# Nanobody variants against an Actinomycetes TPM domain-containing protein

The surface that this nanobody covers on its target, a TPM domain-containing protein from Actinomycetes, spans two helical segments, a stretch of β-sheet and the adjoining loops. It presents a mixture of charged and hydrophobic side chains.

Target sequence: MPTTALSAAERAALDVTIRTAEQRCRAEISVFVGAASGDPRDFATSLHNTLVLPARSILIMVDPDRRVVEIVTGGHTRQLLTDDESAQAVAAMTERFAAGDLSGGLTRGIELLGDLAKD

Starting nanobody sequence: QVQLQESGGGLVQPGGSLRLSCAASGFTFSDYSMSWVRQAPEKGLEWVSTIGWDGGNTYYKDSVKGRFTVSRDNAKNTLYLQMNSLKPEDAAQYYCARESLKILKKPDAGFDLRGQGTQVTVSS

Folding the sequences together gives this model.
């Protein structure tokens, strides 16, 4: 069975990608990859609320098994990232996920968010 | 061992200043965003400030903005909080806290390490 989890090497590379994106924008970026229970938007919103600084955080939630991607912004980060820009990032990630490339999709989406959410 | 240790608290008069330090050991300090939180007696933890992993982004609770400055020295594994124009309502036990890494595997995030704290007392 094909794995939908990130390998240790893929997680390390995504860590670097996240840090680089955070240097370009005034936001904290967090990523969840795993099983979302219940409604994916509600799950992602609840998870975003558990972050240390939700108002200044962007959460990317991916459930590879359900083929779902959600981006959640807080009160300050929605001033940096419009709904259209979020949808652009989702589309870029989804294209790669459909090709079976989980880590590449996340890399593309995070890089795009760093460019779009800059001040 | 993985550890955070705060120092620099003390007794000051209103309008005074203190500089808190937090020494980190046992982990790669530069991998983590770090926060200062505080707790007054019989109150919950209150977020004060956060600094990104490289020191580039800083965030403050509105009531301390302009008075407090968070900084870090990744070469020395140390987090700082410069507190100016201190008010009685700033009196609390101050903790430094390590945020969870940015790639989450569980539906729970937040701080995964906190020090023992250092007391700040503001009295006339």
């Amino acid at each position: 069975m094909p794995t939908t989890a990130l390998s240790a090497a893929e997680r390390a590379a995504l860590d670097v990608t996240i840090r680089t994106a955070e240097q370009r924008c005034r936001a904290e970026i967090s990523v969840f990859v795993g099983a979302a229970s219940g409604d994916p938007r509600d799950f992602a919103t609840s998870l975003h609320n558990t972050l240390v600084l939700p108002a200044r955080s962007i959460l990317i939630m991916v459930d590879p098994d359900r083929r779902v991607v959600e981006i959640v912004t807080g009160g300050h980060t929605r001033q940096l990232l419009t709904d259209d820009e979020s949808a652009q990032a989702v589309a870029a990630m989804t294209e790669r996920f459909a090709a079976g490339d989980l880590s590449g999709g996340l890399t593309r989406g995070i890089e795009l968010l760093g460019d779009l959410a800059k001040d | 061992q993985v550890q955070l240790q705060e120092s620099g608290g003390g007794l000051v008069q209103p309008g005074g200043s203190l500089r808190l330090s937090c020494a980190a050991s046992g982990f790669t300090f530069s991998d983590y965003s770090m926060s200062w939180v505080r707790q007054a007696p019989e109150k919950g933890l209150e977020w004060v400030s956060t600094i990104g992993w490289d020191g580039g982004n800083t965030y403050y609770k509105d009531s301390v903005k302009g008075r407090f400055t968070v900084s870090r020295d990744n070469a020395k594994n140390t987090l700082y909080l410069q507190m100016n124009s201190l008010k009685p309502e700033d009196a609390a036990q101050y903790y430094c806290a390590r945020e969870s890494l940015k790639i989450l595997k569980k539906p729970d995030a937040g701080f995964d390490l906190r020090g023992q704290g250092t007391q700040v007392t503001v009295s006339s």

On the target, one helix runs through R11 to Q23 and leads by a loop into the strand from E28 to F32. Another carries F43, L47 and T50, and is followed by a loop bearing L51, V52 and L53. The 124-residue nanobody is numbered sequentially, not by an antibody scheme. All structures and binding changes come from computation, and none is measured at the bench. Each mutant is made from, and compared with, the working design, meaning the best sequence up to that point.

## A109G

With A109G, the binder is predicted to hold the target more tightly. In CDR3, alanine rests against target L51, whereas glycine makes a backbone hydrogen bond to target T50. Binder G110 also gains a backbone bond with T50, and binder P107 picks up target F32. Glycine's flexibility may let the loop settle against the end of the helix. The swap enters the working design.

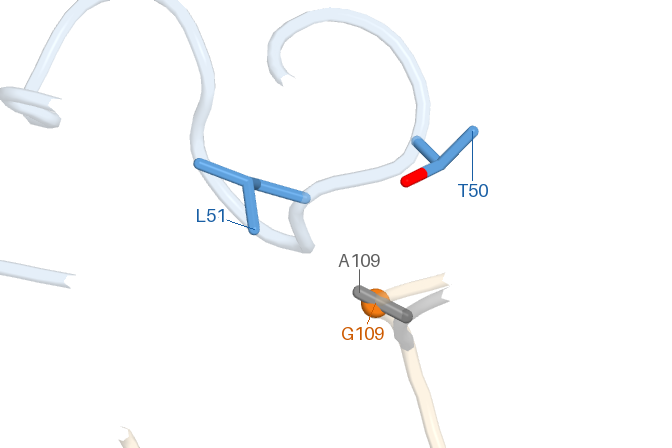
A109G beside target T50 and L51, with the old side chain in gray, the new residue in orange and target residues in blue. Dashes in these pictures mark polar contacts in a single prediction; the text goes by what most predictions agree on, which may be fewer bonds.

## I103H

Think of I103H as a large downgrade to predicted binding. This CDR3 isoleucine lies against R11, L14, D15 and I18 of the target helix, and its backbone hydrogen-bonds to R11. With histidine, the binder cannot be placed reliably. A flat, polar ring is probably a poor substitute for branched hydrocarbon here, and I103 stays.

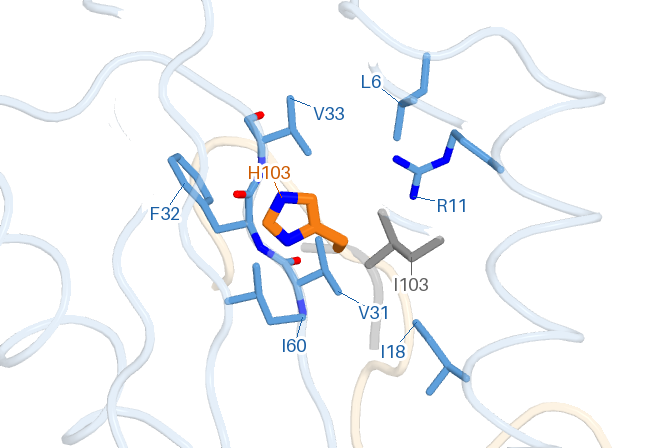
I103H laid onto the working design's pose, near target R11, I18 and V31.

## I103R/K105Q

Here I103R/K105Q sharply lowers modelled binding. Binder K105, also in CDR3, touches target R11 despite their shared positive charge. Glutamine removes that charge, but arginine introduces another at the hydrophobic position 103, and no dependable complex emerges. Losing isoleucine is a plausible cause, although the swaps are not separated. Neither is kept.

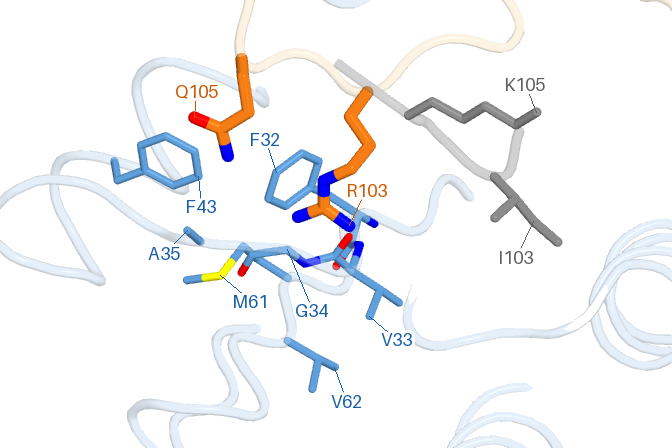
I103R/K105Q superimposed on the working design's pose, with target F32, V33 and F43.

## D108R/G109K/F111Y

Where D108R/G109K/F111Y is made in CDR3, computed affinity falls steeply. Binder position 108 only grazes the target before and after, and Y111 meets target V52 as phenylalanine does. K109, however, has no stable contact. The backbone bonds from binder positions 109 and 110 to target T50 vanish, as does the contact between binder P107 and target F32. This undoes the contacts gained with A109G, which may explain part of the loss. The working design is unchanged.

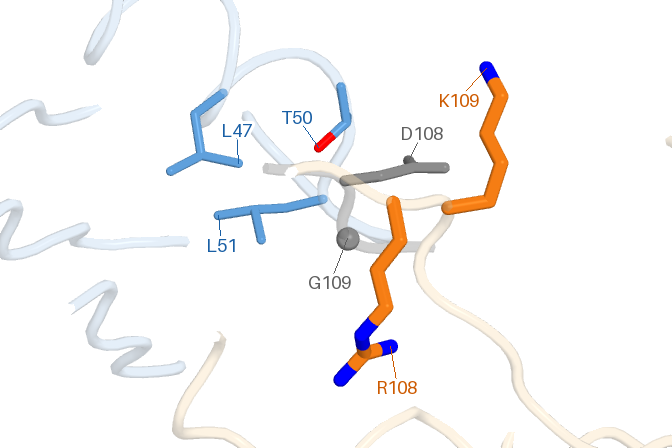
G109K and D108R near target L47, T50 and L51.

## S35N/I103L

If S35N/I103L is applied, binding is expected to drop a long way. Binder S35 in CDR1 only brushes target V52, while I103 is well seated on the target helix. The mutant has no trustworthy pose. Leucine keeps the hydrophobicity but moves the branch point, so shape may matter at 103, though the larger asparagine at 35 could also be responsible. Both swaps are dropped.

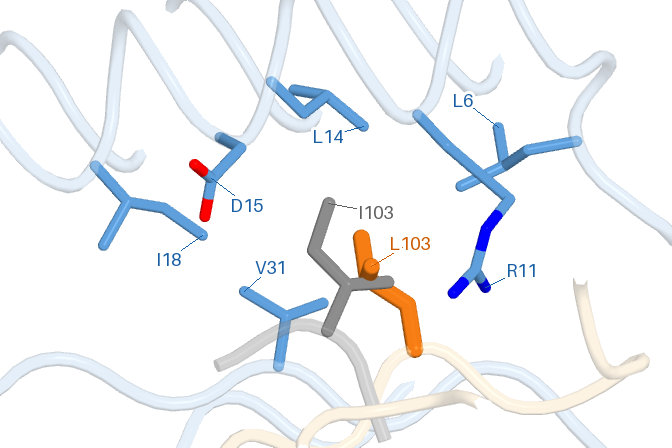
I103L among target R11, L14, D15 and I18.

## D31G/P107V/F111I

If D31G/P107V/F111I is introduced, binding is predicted to improve. In CDR1, glycine gives up the salt bridge from D31 to target R19. In CDR3, V107 keeps proline's contacts with target F32 and F43, while I111 scarcely reaches target V52. Binder K102 gains packing against target E22, but the swapped positions mostly lose contact, so the contacts do not readily explain the gain. All three swaps are carried forward.

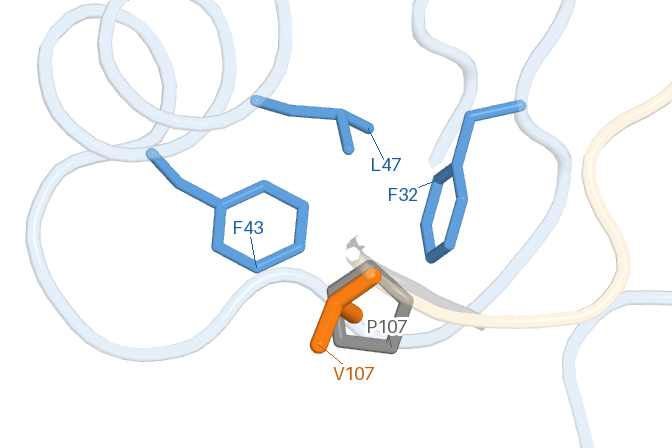
P107V with target F32, F43 and L47.

## E99L/K102R

With E99L/K102R in CDR3, the modelled binder holds the target far more loosely. Binder E99 rests on target V52, close to the like-charged E28. Binder K102 forms salt bridges with target E22 and E28, lies against I18 and pairs its backbone with V31. The mutant's placement is uncertain. Arginine keeps the charge, but its broad tip may not fit where lysine does, and leucine's share is unknown. The mutant is set aside.

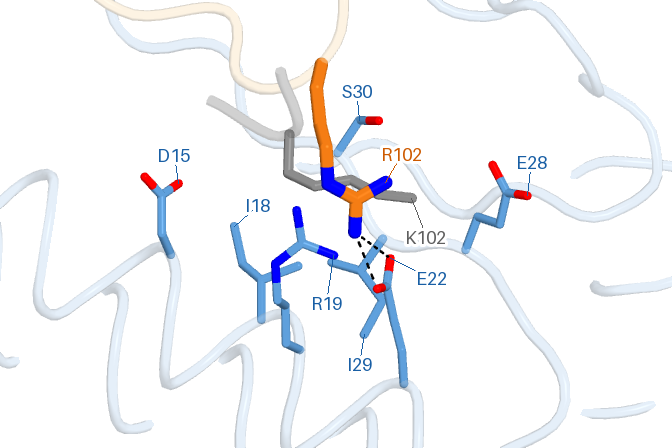
K102R amid target I18, E22 and E28.

## E99H/G109E

E99H/G109E amounts to an upgrade in predicted binding. H99 keeps the contact with target V52 without placing a negative charge beside target E28. E109 loses glycine's bond to target T50 and finds no lasting partner. Binder Y59 also loses its hydrogen bond to target E28, and binder V107 its contact with target F32. Histidine's fit and the relief of repulsion may outweigh these losses, but this mutant does not isolate either swap. Both join the working design.

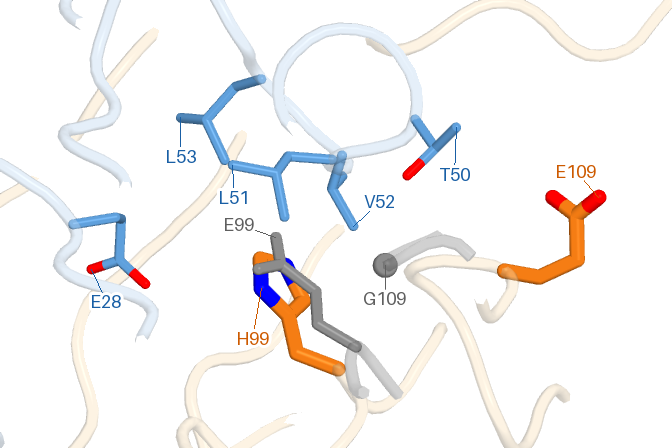
E99H/G109E with target E28, T50 and V52.

## H99N

Here H99N greatly lowers computed binding. Asparagine still touches target V52, but contacts shift elsewhere. The backbones of binder G31 and T58 gain hydrogen bonds to target R19 and R26 respectively, binder K65 approaches the like-charged target R56, and binder K102 stops packing against target E22. Because asparagine is uncharged, avoiding an acid at 99 seems insufficient, and histidine's ring may help seat the binder. H99 is retained.

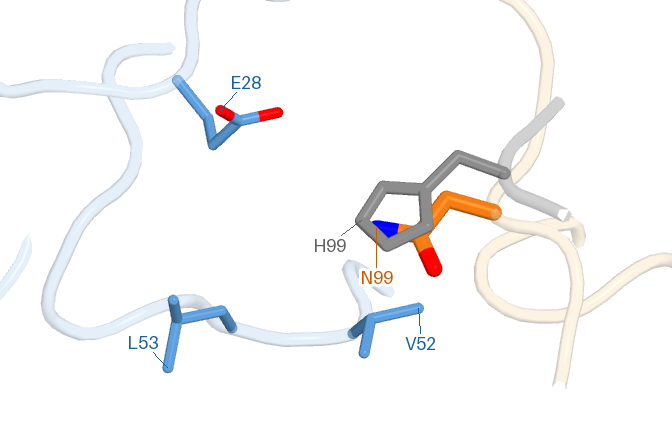
H99N beside target E28, V52 and L53.

## K102H/L104Y

Where K102H/L104Y is made, predicted affinity drops markedly. H102 preserves the backbone bond with target V31 but loses the salt bridges to E22 and E28. Binder L104 also pairs its backbone with target V31 and nestles against V31, F32 and L47, whereas tyrosine only skims V31 and V33. Histidine is probably too short and too weakly charged, and tyrosine may be too bulky. Neither swap is adopted.

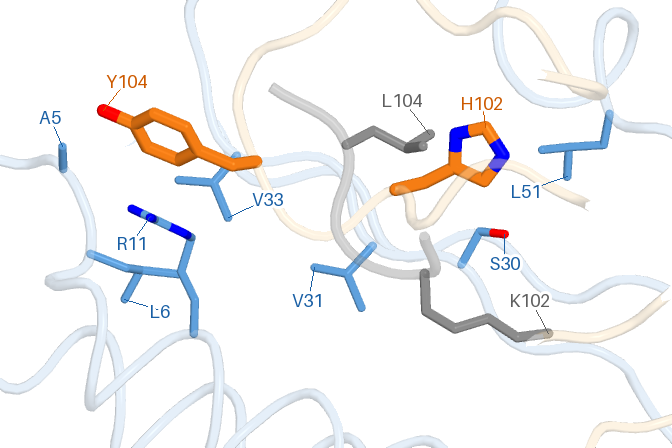
K102H/L104Y near target S30, V31 and V33.

## N57I

If N57I is applied in CDR2, binding is expected to go down substantially. Asparagine hydrogen-bonds to the target backbone at E22 and C25, where the helix gives way to a loop. An isoleucine side chain cannot make such bonds, which likely explains why the mutant finds no convincing position on the target. N57 stays.

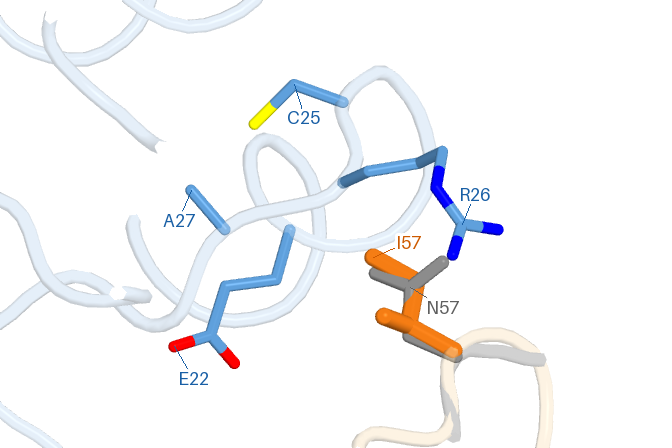
N57I laid onto the working design's pose, by target E22, C25, R26 and A27.

## H99E/K102P/I111L

If H99E/K102P/I111L is introduced, binding is predicted to weaken severely. No reliable complex results, so the explanation rests on the old contacts. Proline at 102 has neither the charge to pair with target E22 and E28 nor a backbone NH to donate. Glutamate at 99 restores an acid near target E28, while binder I111 has little contact to lose. The working design stands.

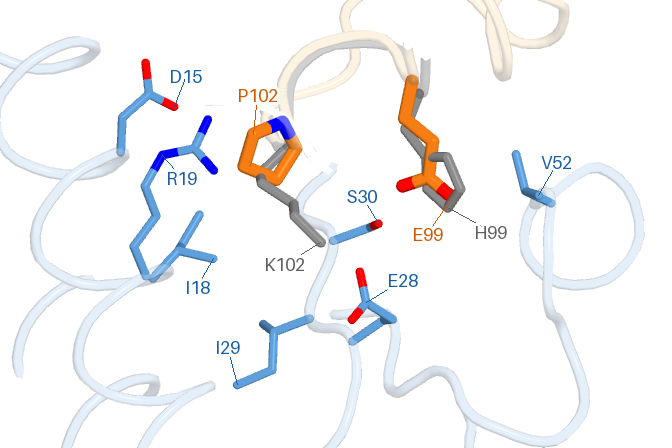
K102P and H99E with target I18, E28 and V52.

## W53Y/K106W

With W53Y/K106W, the binder's computed hold on the target is much looser. W53 in CDR2 lies across target R19 and Q23 and hydrogen-bonds to the R19 backbone, while K106 in CDR3 only grazes target F32. The mutant's pose is unresolved. Tyrosine may cover the helix less well, or a bulky tryptophan at 106 may disturb CDR3. Both swaps are discarded.

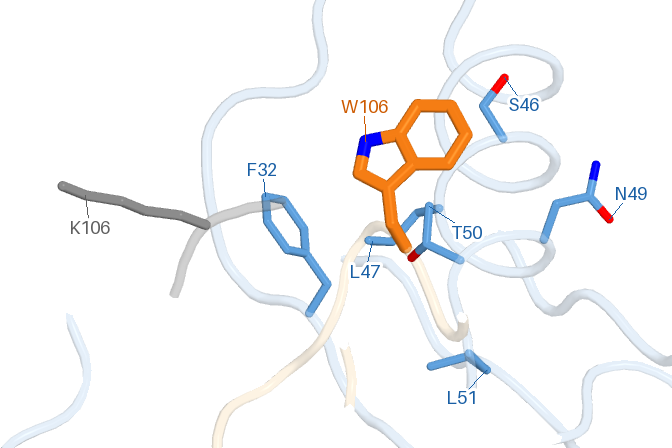
K106W superimposed on the working design's pose, near target F32, L47 and T50.

## V107P

Think of V107P as a roughly neutral swap for predicted binding. Valine and proline both sit against target F43 and L47, suggesting that either compact nonpolar residue suits this patch. Binder K102 loses its packing against target E22 at no evident cost. The working design keeps V107.

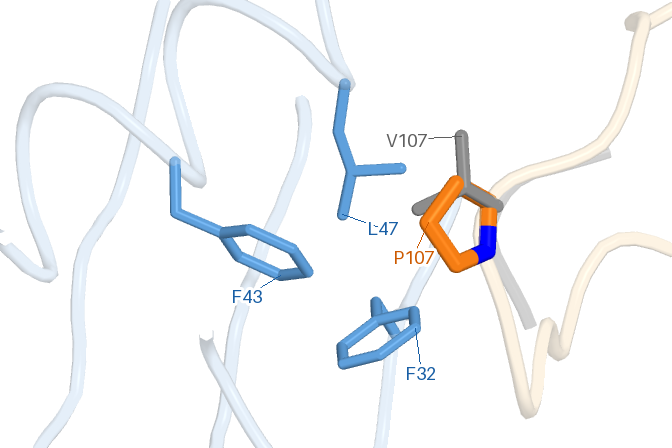
V107P beside target F32, F43 and L47.

## V107P/E109G

Here V107P/E109G raises modelled binding. P107 touches target F43, though not L47, and G109 regains the backbone hydrogen bond to target T50 that glutamate lacks. Since V107P alone changes little, the gain points to glycine, in agreement with A109G. Both swaps are kept.

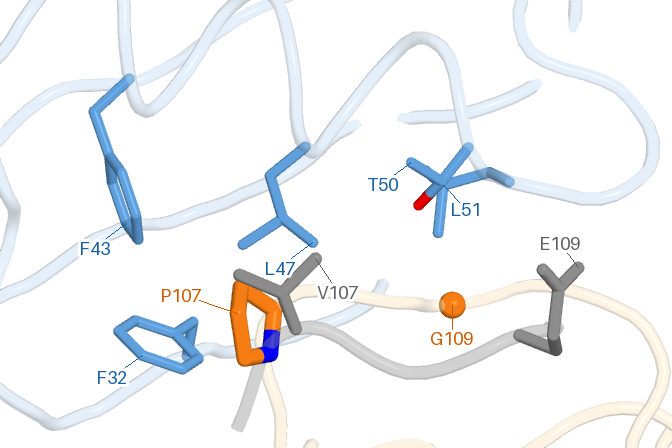
V107P/E109G with target F43, L47 and T50.

## The resulting design: D31G/E99H/A109G/F111I

The best design overall carries these four net swaps, with position 107 back at proline. It is predicted to bind far better than the starting nanobody, and its interface is modelled with confidence.

Final sequence: QVQLQESGGGLVQPGGSLRLSCAASGFTFSGYSMSWVRQAPEKGLEWVSTIGWDGGNTYYKDSVKGRFTVSRDNAKNTLYLQMNSLKPEDAAQYYCARHSLKILKKPDGGIDLRGQGTQVTVSS

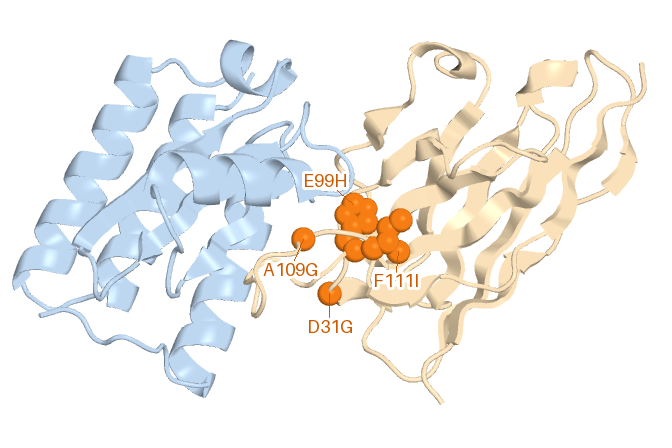
The whole final complex, with the target in pale blue, the binder in pale orange and side chains that differ from the start as orange spheres.

## What the target wants from a binder

The predictions favor a CDR3 anchored by binder positions 102 to 104. Lysine at 102 bridges target E22 and E28, isoleucine at 103 fits the helix around L14 and I18, and leucine at 104 reaches L47, while the backbones of 102 and 104 pair with target V31. Every mutant that alters this segment fares far worse, although only I103H tests one of its positions alone.

Around that core, the predictions favor asparagine at binder position 57 for bonding to the target backbone, histidine at 99 against target V52, proline or valine at 107 against target F43, and glycine at 109 for backbone contact with target T50. Binder W53 is best retained against the helix, and binder W47, T50 and Y59, which are not varied, cover target L53. G31 and I111 have support only as part of a combined swap.

The predictions argue against polar or charged residues at 103, a hydrophobic replacement at 57 and asparagine at 99. Even conservative swaps in the core call for caution, since the mutants containing K102R or I103L lose much of their predicted binding.